The target is the SKP1-like protein from Rosoideae.

Target sequence: MSSQKKSITLKSSDGESFDVEEAVAFESVTIKNMLEDVGAENAIPLPNVTGLILGKVIEYCRKHVEEGKDSDKDRAGDFVKPGDSPLKAWDADFVKVEQSVLFDIILAANYLDIKGLLDLTCQTVADMIKGKNAEEIRKHFNIKNDYTPEEEEEVRRENQWAFD

Starting binder sequence: EDDYFPIFAELGRDDEKGFILGRILIYQIKKEYSEESEEIREEADLQQRRLDRLAEEGERSISAVLDVLEEMRRAVRRARR

Co-folded model of the target and the binder:
């Protein structure tokens, strides 16, 4: 049937509406399950995801659906090294966002069960903290140290499992 | 990896970013070890659901995640014995 693709309406927590193709929506296991349970006739509310973040999530999902289709047919003149695929480069650019946005995308990817997005964003944060001590991580992420020096020593002693 | 655990308790106690970092660590452990140990996969799934419940209850702090991280470390140690 080639007459028309279904359009799914997603509604963000702050009321913004997004119309997406069914294939794009199905990148989210959470949304797929919702659609299978209640159908696509009404907007699907996403109370935990703002419009800004939902827009970013949809952008990721669209790109990955689009590249999955096109890779089977694009042989003319493209020279892609192993590990340097255009999609991998796109992903690297996609995560060049403010830290608050990156964290919100992680939370959204977890809620929406989008494995590829969760893998990408969690690895990005893991790379940021690799090799850093607590003070360096606090500085990098602007985390307030709300311990007194005495409390810090008590925490180190009580959490020896973390330092062994 | 394992380097993340020694540091988390020292970050602070009331910072929501630290809670998210703890969630990321659990996910990375699940990703790294799930294929070699069903016990680790099941424990990670359990702890991820626990973190989701804590977040829904508004307990999004480093202190709230520490027990979760300890249980995950115990599960990893048991599986690698």
């Amino acid at each position: 049937m080639s007459s028309q693709k279904k359009s799914i309406t997603l509604k963000s927590s702050d009321g913004e509406s997004f119309d997406v193709e069914e294939a794009v929506a199905f990148e989210s296991v959470t949304i797929k399950n919702m659609l299978e349970d209640v159908g696509a006739e009404n907007a699907i509310p996403l109370p935990n995801v703002t419009g800004l973040i939902l827009g970013k999530v949809i952008e990721y999902c669209r790109k990955h659906v689009e590249e999955g289709k096109d890779s089977d047919k694009d042989r003319a003149g493209d020279f892609v090294k192993p590990g340097d695929s255009p999609l991998k480069a796109w992903d690297a650019d996609f995560v060049k966002v403010e830290q608050s946005v990156l964290f919100d995308i992680i939370l959204a990817a977890n809620y929406l069960d989008i494995k590829g997005l969760l893998d990408l964003t969690c690895q990005t944060v893991a790379d940021m903290i690799k090799g850093k001590n607590a003070e360096e991580i606090r500085k990098h992420f602007n985390i307030k140290n709300d311990y007194t020096p005495e409390e810090e020593e008590e925490v180190r002693r009580e959490n020896q499992w973390a330092f062994d | 990896e394992d380097d993340y655990f020694p540091i988390f308790a020292e970050l602070g106690r009331d910072d929501e970013k630290g809670f998210i970092l703890g969630r990321i660590l659990i996910y990375q452990i699940k990703k790294e070890y799930s294929e070699e140990s069903e016990e680790i996969r099941e424990e990670a799934d359990l702890q991820q659901r626990r973190l989701d419940r804590l977040a829904e209850e508004g307990e999004r702090s480093i202190s709230a995640v520490l027990d979760v991280l300890e249980e995950m470390r115990r599960a990893v140690r048991r599986a690698r014995r």

All structures and binding outcomes described here are computational predictions, and none has been measured.

## Step 1: I7T

Ile7, in the binder's first helix, rests against the target's Asn133, Ala134 and Ile137. The I7T variant's predicted affinity is far lower than that of the starting design, which remains the incumbent. No reliable pose emerges. Threonine is probably too small and polar for this largely nonpolar patch.

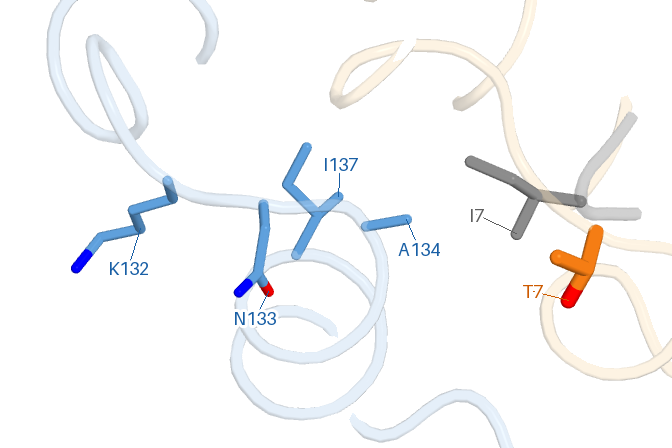
I7T near the target's Asn133, Ala134 and Ile137, with the old side chain gray, the new one orange and target residues blue. Here and below, any dashes link polar atoms that lie close in one sampled model; some don't hold up in repeat predictions, and the text doesn't count them.

## Step 2: Y27M and E56R

The binder's Tyr27, in helix 2, lies against the target's Leu118, Asp119 and Cys122 and hydrogen-bonds to Asp119; Glu56, in binder helix 3, has no lasting contact. With both mutations, the binder is predicted to bind worse. Met27 gives up Leu118 and the hydrogen bond, while Arg56 makes no steady contact. Losing the phenol ring is a plausible cause, though the mutations are not separated.

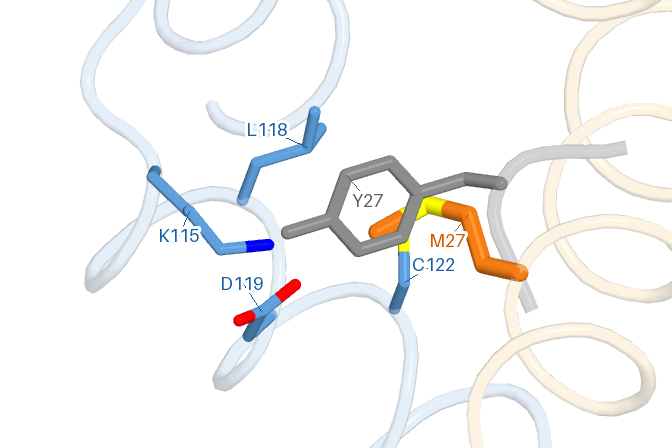
Y27M beside the target's Leu118, Asp119 and Cys122.

## Step 3: D3E

Asp3, in a loop near the binder's N-terminus, has no stable contact with the target. Under D3E, computed affinity goes down. Glu3 has none either, and the binder's Leu21 loses touch with the target's Phe103. The contacts offer no clear explanation.

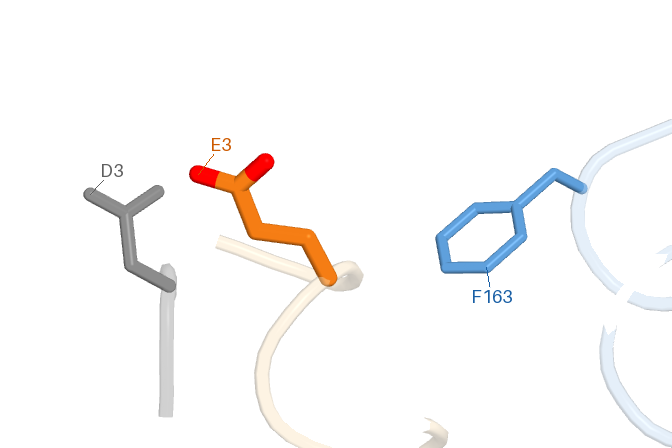
D3E near the target's Phe163, with the old binder superposed on the new pose.

## Step 4: P6S

Pro6, in binder helix 1, sits against the target's Ala162 and Phe163. Applied to the incumbent, P6S is predicted to disfavor binding strongly. The variant cannot be placed with confidence. Serine may lack both the nonpolar surface and the backbone restraint that proline supplies.

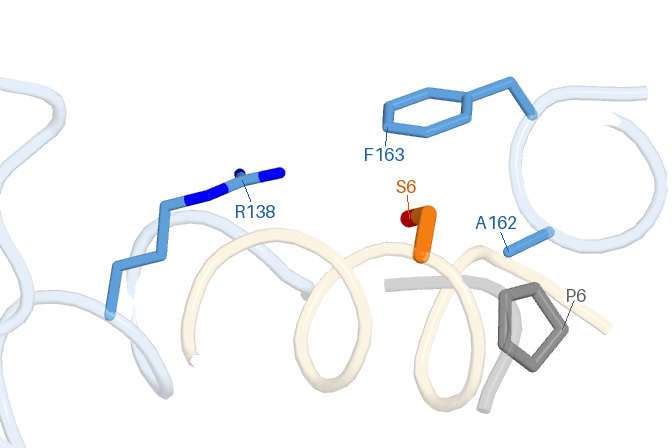
P6S with the target's Arg138, Ala162 and Phe163.

## Step 5: I7S

This mutation again replaces the binder's Ile7, which touches the target's Asn133, Ala134 and Ile137. Against the incumbent, I7S likely loses on predicted binding by a wide margin. As with threonine, no dependable pose is found, suggesting that a small hydroxyl side chain cannot substitute for hydrophobic bulk here.

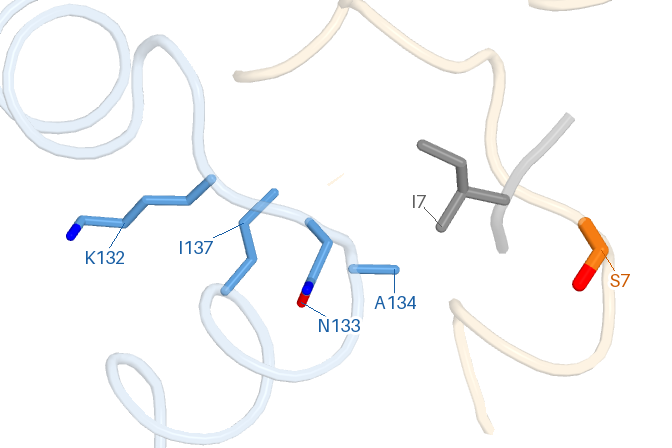
I7S near the target's Asn133, Ala134 and Ile137.

## Step 6: R73G

Arg73, in binder helix 4, lies against the target's Trp161 and hydrogen-bonds to its backbone. The R73G variant's modelled affinity appears far lower than the incumbent's, and its pose is uncertain. Glycine can make neither side-chain interaction and may also destabilize the helix.

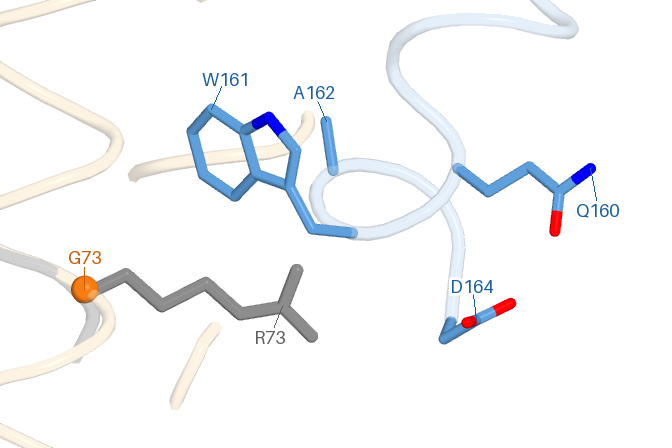
R73G near the target's Trp161 and Ala162, with the variant superposed on the earlier pose.

## Step 7: E10S and R23F

Glu10, in binder helix 1, forms a salt bridge with the target's Arg156, touches Phe163 and hydrogen-bonds through its backbone to Arg138. Arg23, in binder helix 2, only grazes the target's Leu107 and Asn110. With these mutations, the binder is predicted to bind far better, and both enter the new incumbent.

Ser10 keeps only the backbone bond, while Phe23 settles against the target's Ile106, Asn110 and Leu118. An aromatic ring plausibly suits this mostly hydrophobic surface better than a charged group, but neither mutation is tested alone.

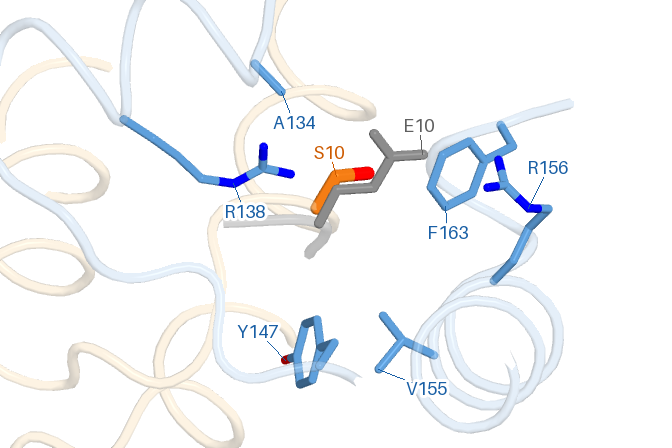
E10S with the target's Arg138, Arg156 and Phe163.

## Step 8: Y27M and Q28N

The binder's Tyr27 covers the target's Leu118, Asp119 and Cys122, with a hydrogen bond to Asp119. Its neighbor Gln28 touches the target's Gln123 and Ala126 and hydrogen-bonds to Gln123. Under this pair, predicted affinity falls steeply. Met27 retains only Cys122, and the shorter Asn28 bonds to that residue's backbone instead of Gln123. Thinner coverage of this target helix probably matters, though each mutation's share is unknown.

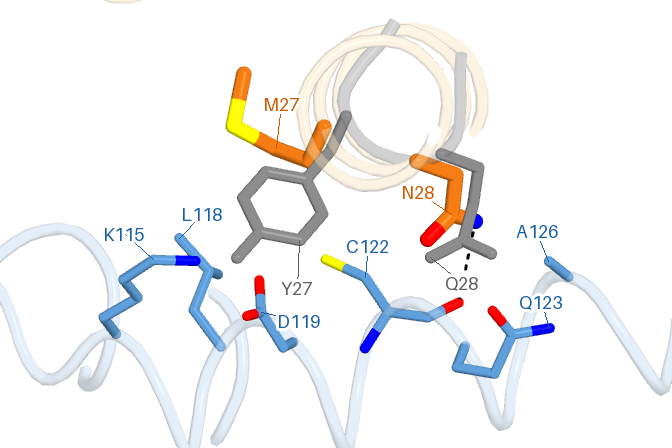
Y27M and Q28N beside the target's Asp119, Cys122, Gln123 and Ala126.

## Step 9: G12R

Gly12, in the loop after binder helix 1, brushes the target's Lys144, Asp146 and Tyr147. Applied to the incumbent, G12R strongly disfavors binding in the prediction. Arg12 meets Lys144 and forms a salt bridge with Asp146, but hydrogen bonds from the binder's Leu11 to the target's Arg138, and from its Arg13 to Asp146, disappear. The loop may need glycine's compactness or flexibility to align its backbone.

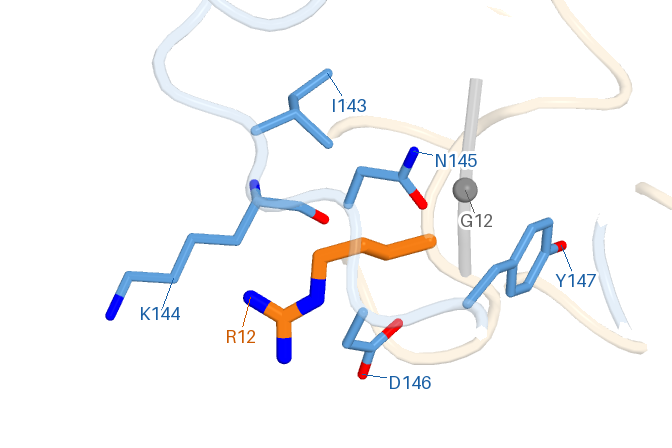
G12R beside the target's Lys144, Asp146 and Tyr147.

## Step 10: F19Y

Phe19, in binder helix 2, makes no persistent contact with the target. Against the incumbent, F19Y likely wins on predicted binding, and it is carried forward. Tyr19 rests on the target's Leu107, perhaps because a hydroxyl-tipped ring sits more comfortably at the interface's edge. Contacts also rearrange farther away: the binder's Ala9 and Asp14 gain backbone bonds to the target's Tyr147 and Asp146, respectively. The benefit may therefore be partly indirect.

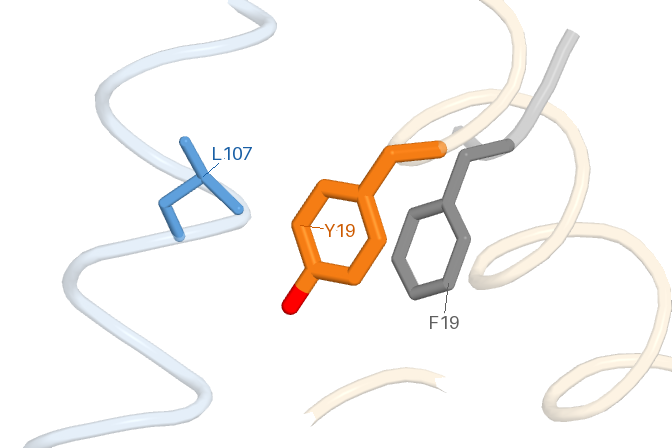
F19Y beside the target's Leu107.

## Step 11: Y4F and G12R

Tyr4, in binder helix 1, touches the target's Ile129, and the binder's Gly12 now makes a backbone hydrogen bond to the target's Tyr147. The double variant's computed affinity seems far lower than the incumbent's. The pose shifts, Phe4 has no steady contact, and Arg12 trades the backbone bond for packing on Tyr147 and a salt bridge with Asp146. Given step 9, G12R could explain the decline, leaving Y4F's effect unresolved.

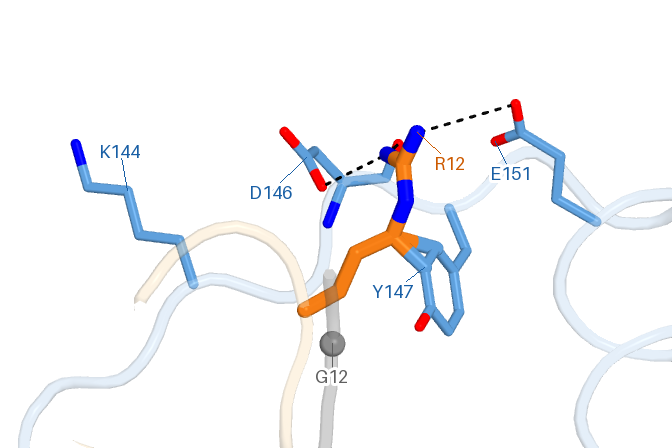
G12R with the target's Asp146, Tyr147 and Glu151.

## Step 12: L21Y

Leu21, in binder helix 2, leans on the target's Phe141. With L21Y, the binder is expected to bind much worse. Tyr21 touches the target's Ile143 instead, and the binder's Lys17 also stops packing against Phe141. The larger, more polar side chain probably fits poorly in the space leucine occupies.

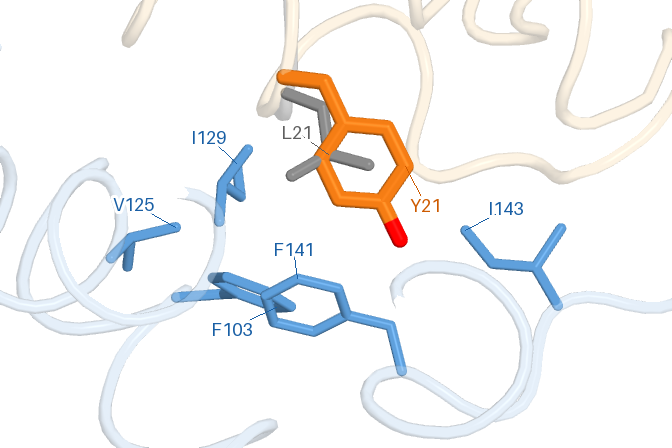
L21Y among the target's Phe103, Phe141 and Ile143.

## Step 13: A9S and K17G

Ala9, in binder helix 1, hydrogen-bonds through its backbone to the target's Tyr147. Lys17, in binder helix 2, lies along the target's Phe141 and bonds to its backbone. Under these mutations, modelled affinity drops sharply. Ser9 keeps its bond and adds one to the target's Asn159, whereas Gly17 has no lasting contact. Removing lysine's grip and loosening the helix could explain this, although the pair alone cannot show it.

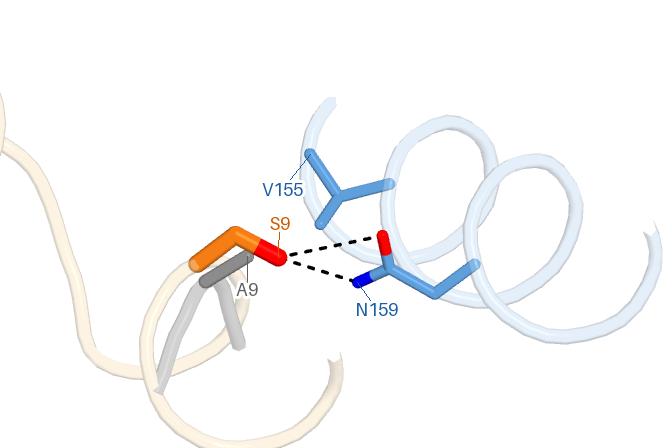
A9S near the target's Val155 and Asn159.

## Step 14: K31R

Lys31, in binder helix 2, hydrogen-bonds to the target's Gln123. Applied to the incumbent, K31R is predicted to be roughly binding-neutral, and it is not adopted. Arg31 retains that bond and adds packing, a salt bridge and a hydrogen bond with the target's Asp119. Such polar interactions may barely repay the cost of displacing water.

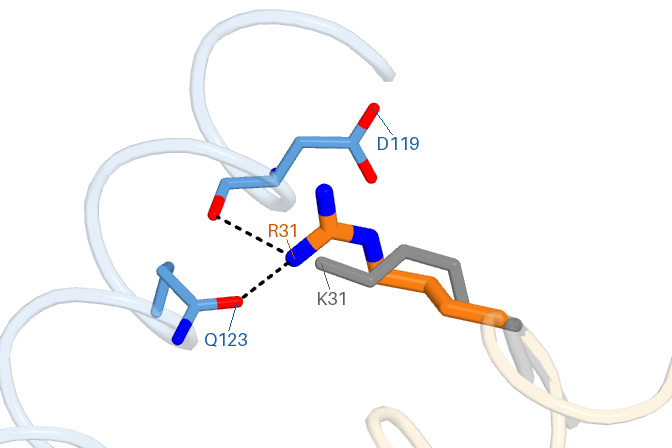
K31R with the target's Asp119 and Gln123.

## Step 15: G12R

The binder's Gly12, whose backbone bonds to the target's Tyr147, is now mutated alone in the incumbent carrying Tyr19. G12R likely loses heavily on predicted binding. Arg12 bonds to the target's Asn145 and pairs with Glu152, but approaches the like-charged Arg138. The pose moves, and backbone bonds from the binder's Ala9 and Ser10 are lost. Arginine finds different partners across these variants, yet each loses backbone bonds, which points to disrupted loop geometry.

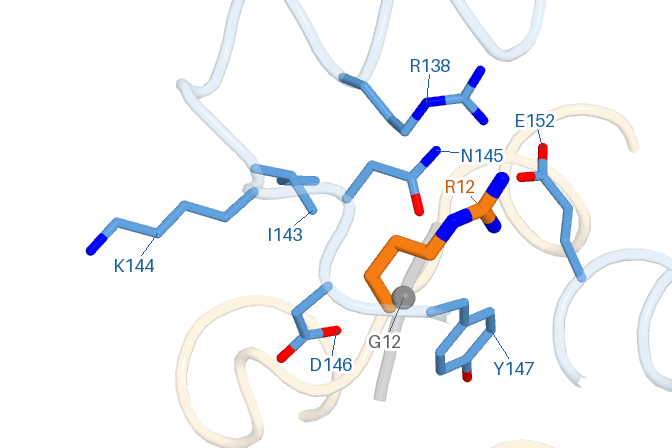
G12R among the target's Arg138, Asn145, Tyr147 and Glu152.

## Step 16: A9S

The binder's Ala9, with its backbone bond to the target's Tyr147, is changed on its own. The A9S variant's predicted affinity is about the same as the incumbent's, so alanine stays. Ser9 preserves the bond and adds one to the target's Asn159, apparently for little net gain. This implicates K17G in the decline at step 13.

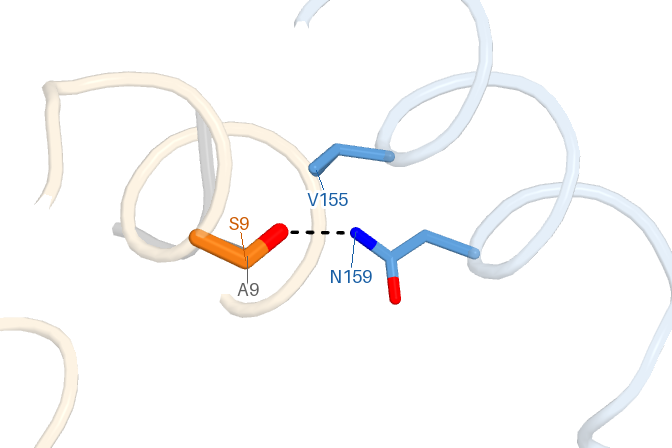
A9S beside the target's Val155 and Asn159.

## Step 17: Y19F and I20A

In binder helix 2, Tyr19 touches the target's Leu107, and Ile20 nestles against Phe103, Ile106 and Leu107. With both mutated, the binder ends up binding far worse in the prediction. Phe19 has no steady contact, and Ala20 reaches only Phe103. Undoing step 10 probably contributes, and alanine may leave the hydrophobic patch underfilled.

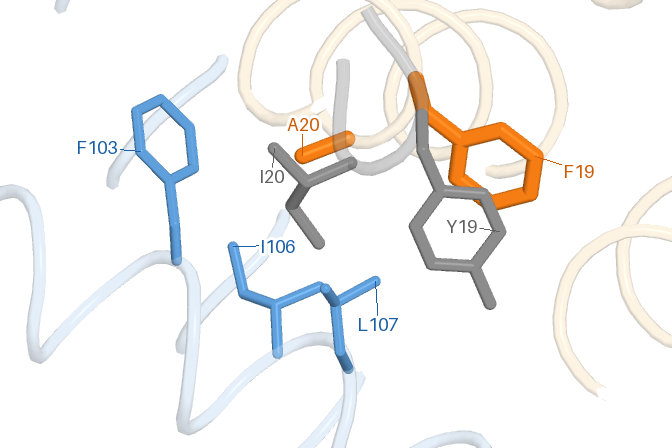
I20A and Y19F with the target's Phe103, Ile106 and Leu107.

## Step 18: K17A

The binder's Lys17 packs against the target's Phe141 and hydrogen-bonds to its backbone. Under K17A, predicted affinity goes down, and the incumbent stands. Ala17 touches only the target's Ile143. Both short replacements lose Phe141, suggesting that lysine's reach and amino group matter. The milder decline than in step 13 may reflect alanine's greater preference for helices.

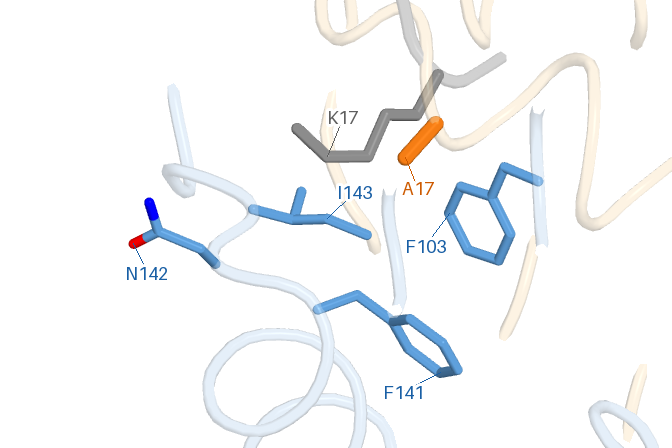
K17A near the target's Phe141, Asn142 and Ile143.

## What the predictions favor

The best design carries E10S, F19Y and R23F. It has a confidently modelled interface and is predicted to bind far better than the starting design.

Final binder sequence: EDDYFPIFASLGRDDEKGYILGFILIYQIKKEYSEESEEIREEADLQQRRLDRLAEEGERSISAVLDVLEEMRRAVRRARR

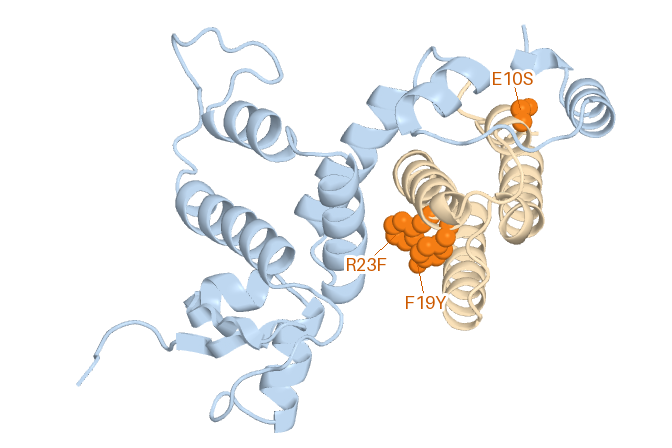
The final complex, with the target pale blue, the binder pale orange and side chains that differ from the start as orange spheres.

The predictions favor a largely hydrophobic face on binder helix 2. Ile20, Phe23 and Ile24 cluster around the target's Ile106, Leu21 fits against its Phe141, and Tyr19 extends coverage to its Leu107. Longer side chains with polar tips complete this face: Lys17 reaches the backbone of the target's Phe141, Tyr27 bonds to its Asp119, and Gln28 and Lys31 bond to its Gln123.

In binder helix 1, they favor proline at position 6 and hydrophobic bulk at position 7, with Ile7 and Leu11 meeting the target's Ala134. Binder residues 9 to 14 make backbone hydrogen bonds to the target's Arg138, Asp146 and Tyr147, an arrangement that appears to suit glycine at position 12.

The changes to avoid in the binder are small polar residues at positions 6 and 7, arginine at 12, short side chains at 17 and tyrosine at 21. Glutamate at 3 and glycine at 73 also fare poorly in the starting design, although neither position contacts the target in the final model. Extra polar contacts at positions 9 and 31 are tolerated without predicted gain, and a new salt bridge appears to be a poor trade for established backbone hydrogen bonds.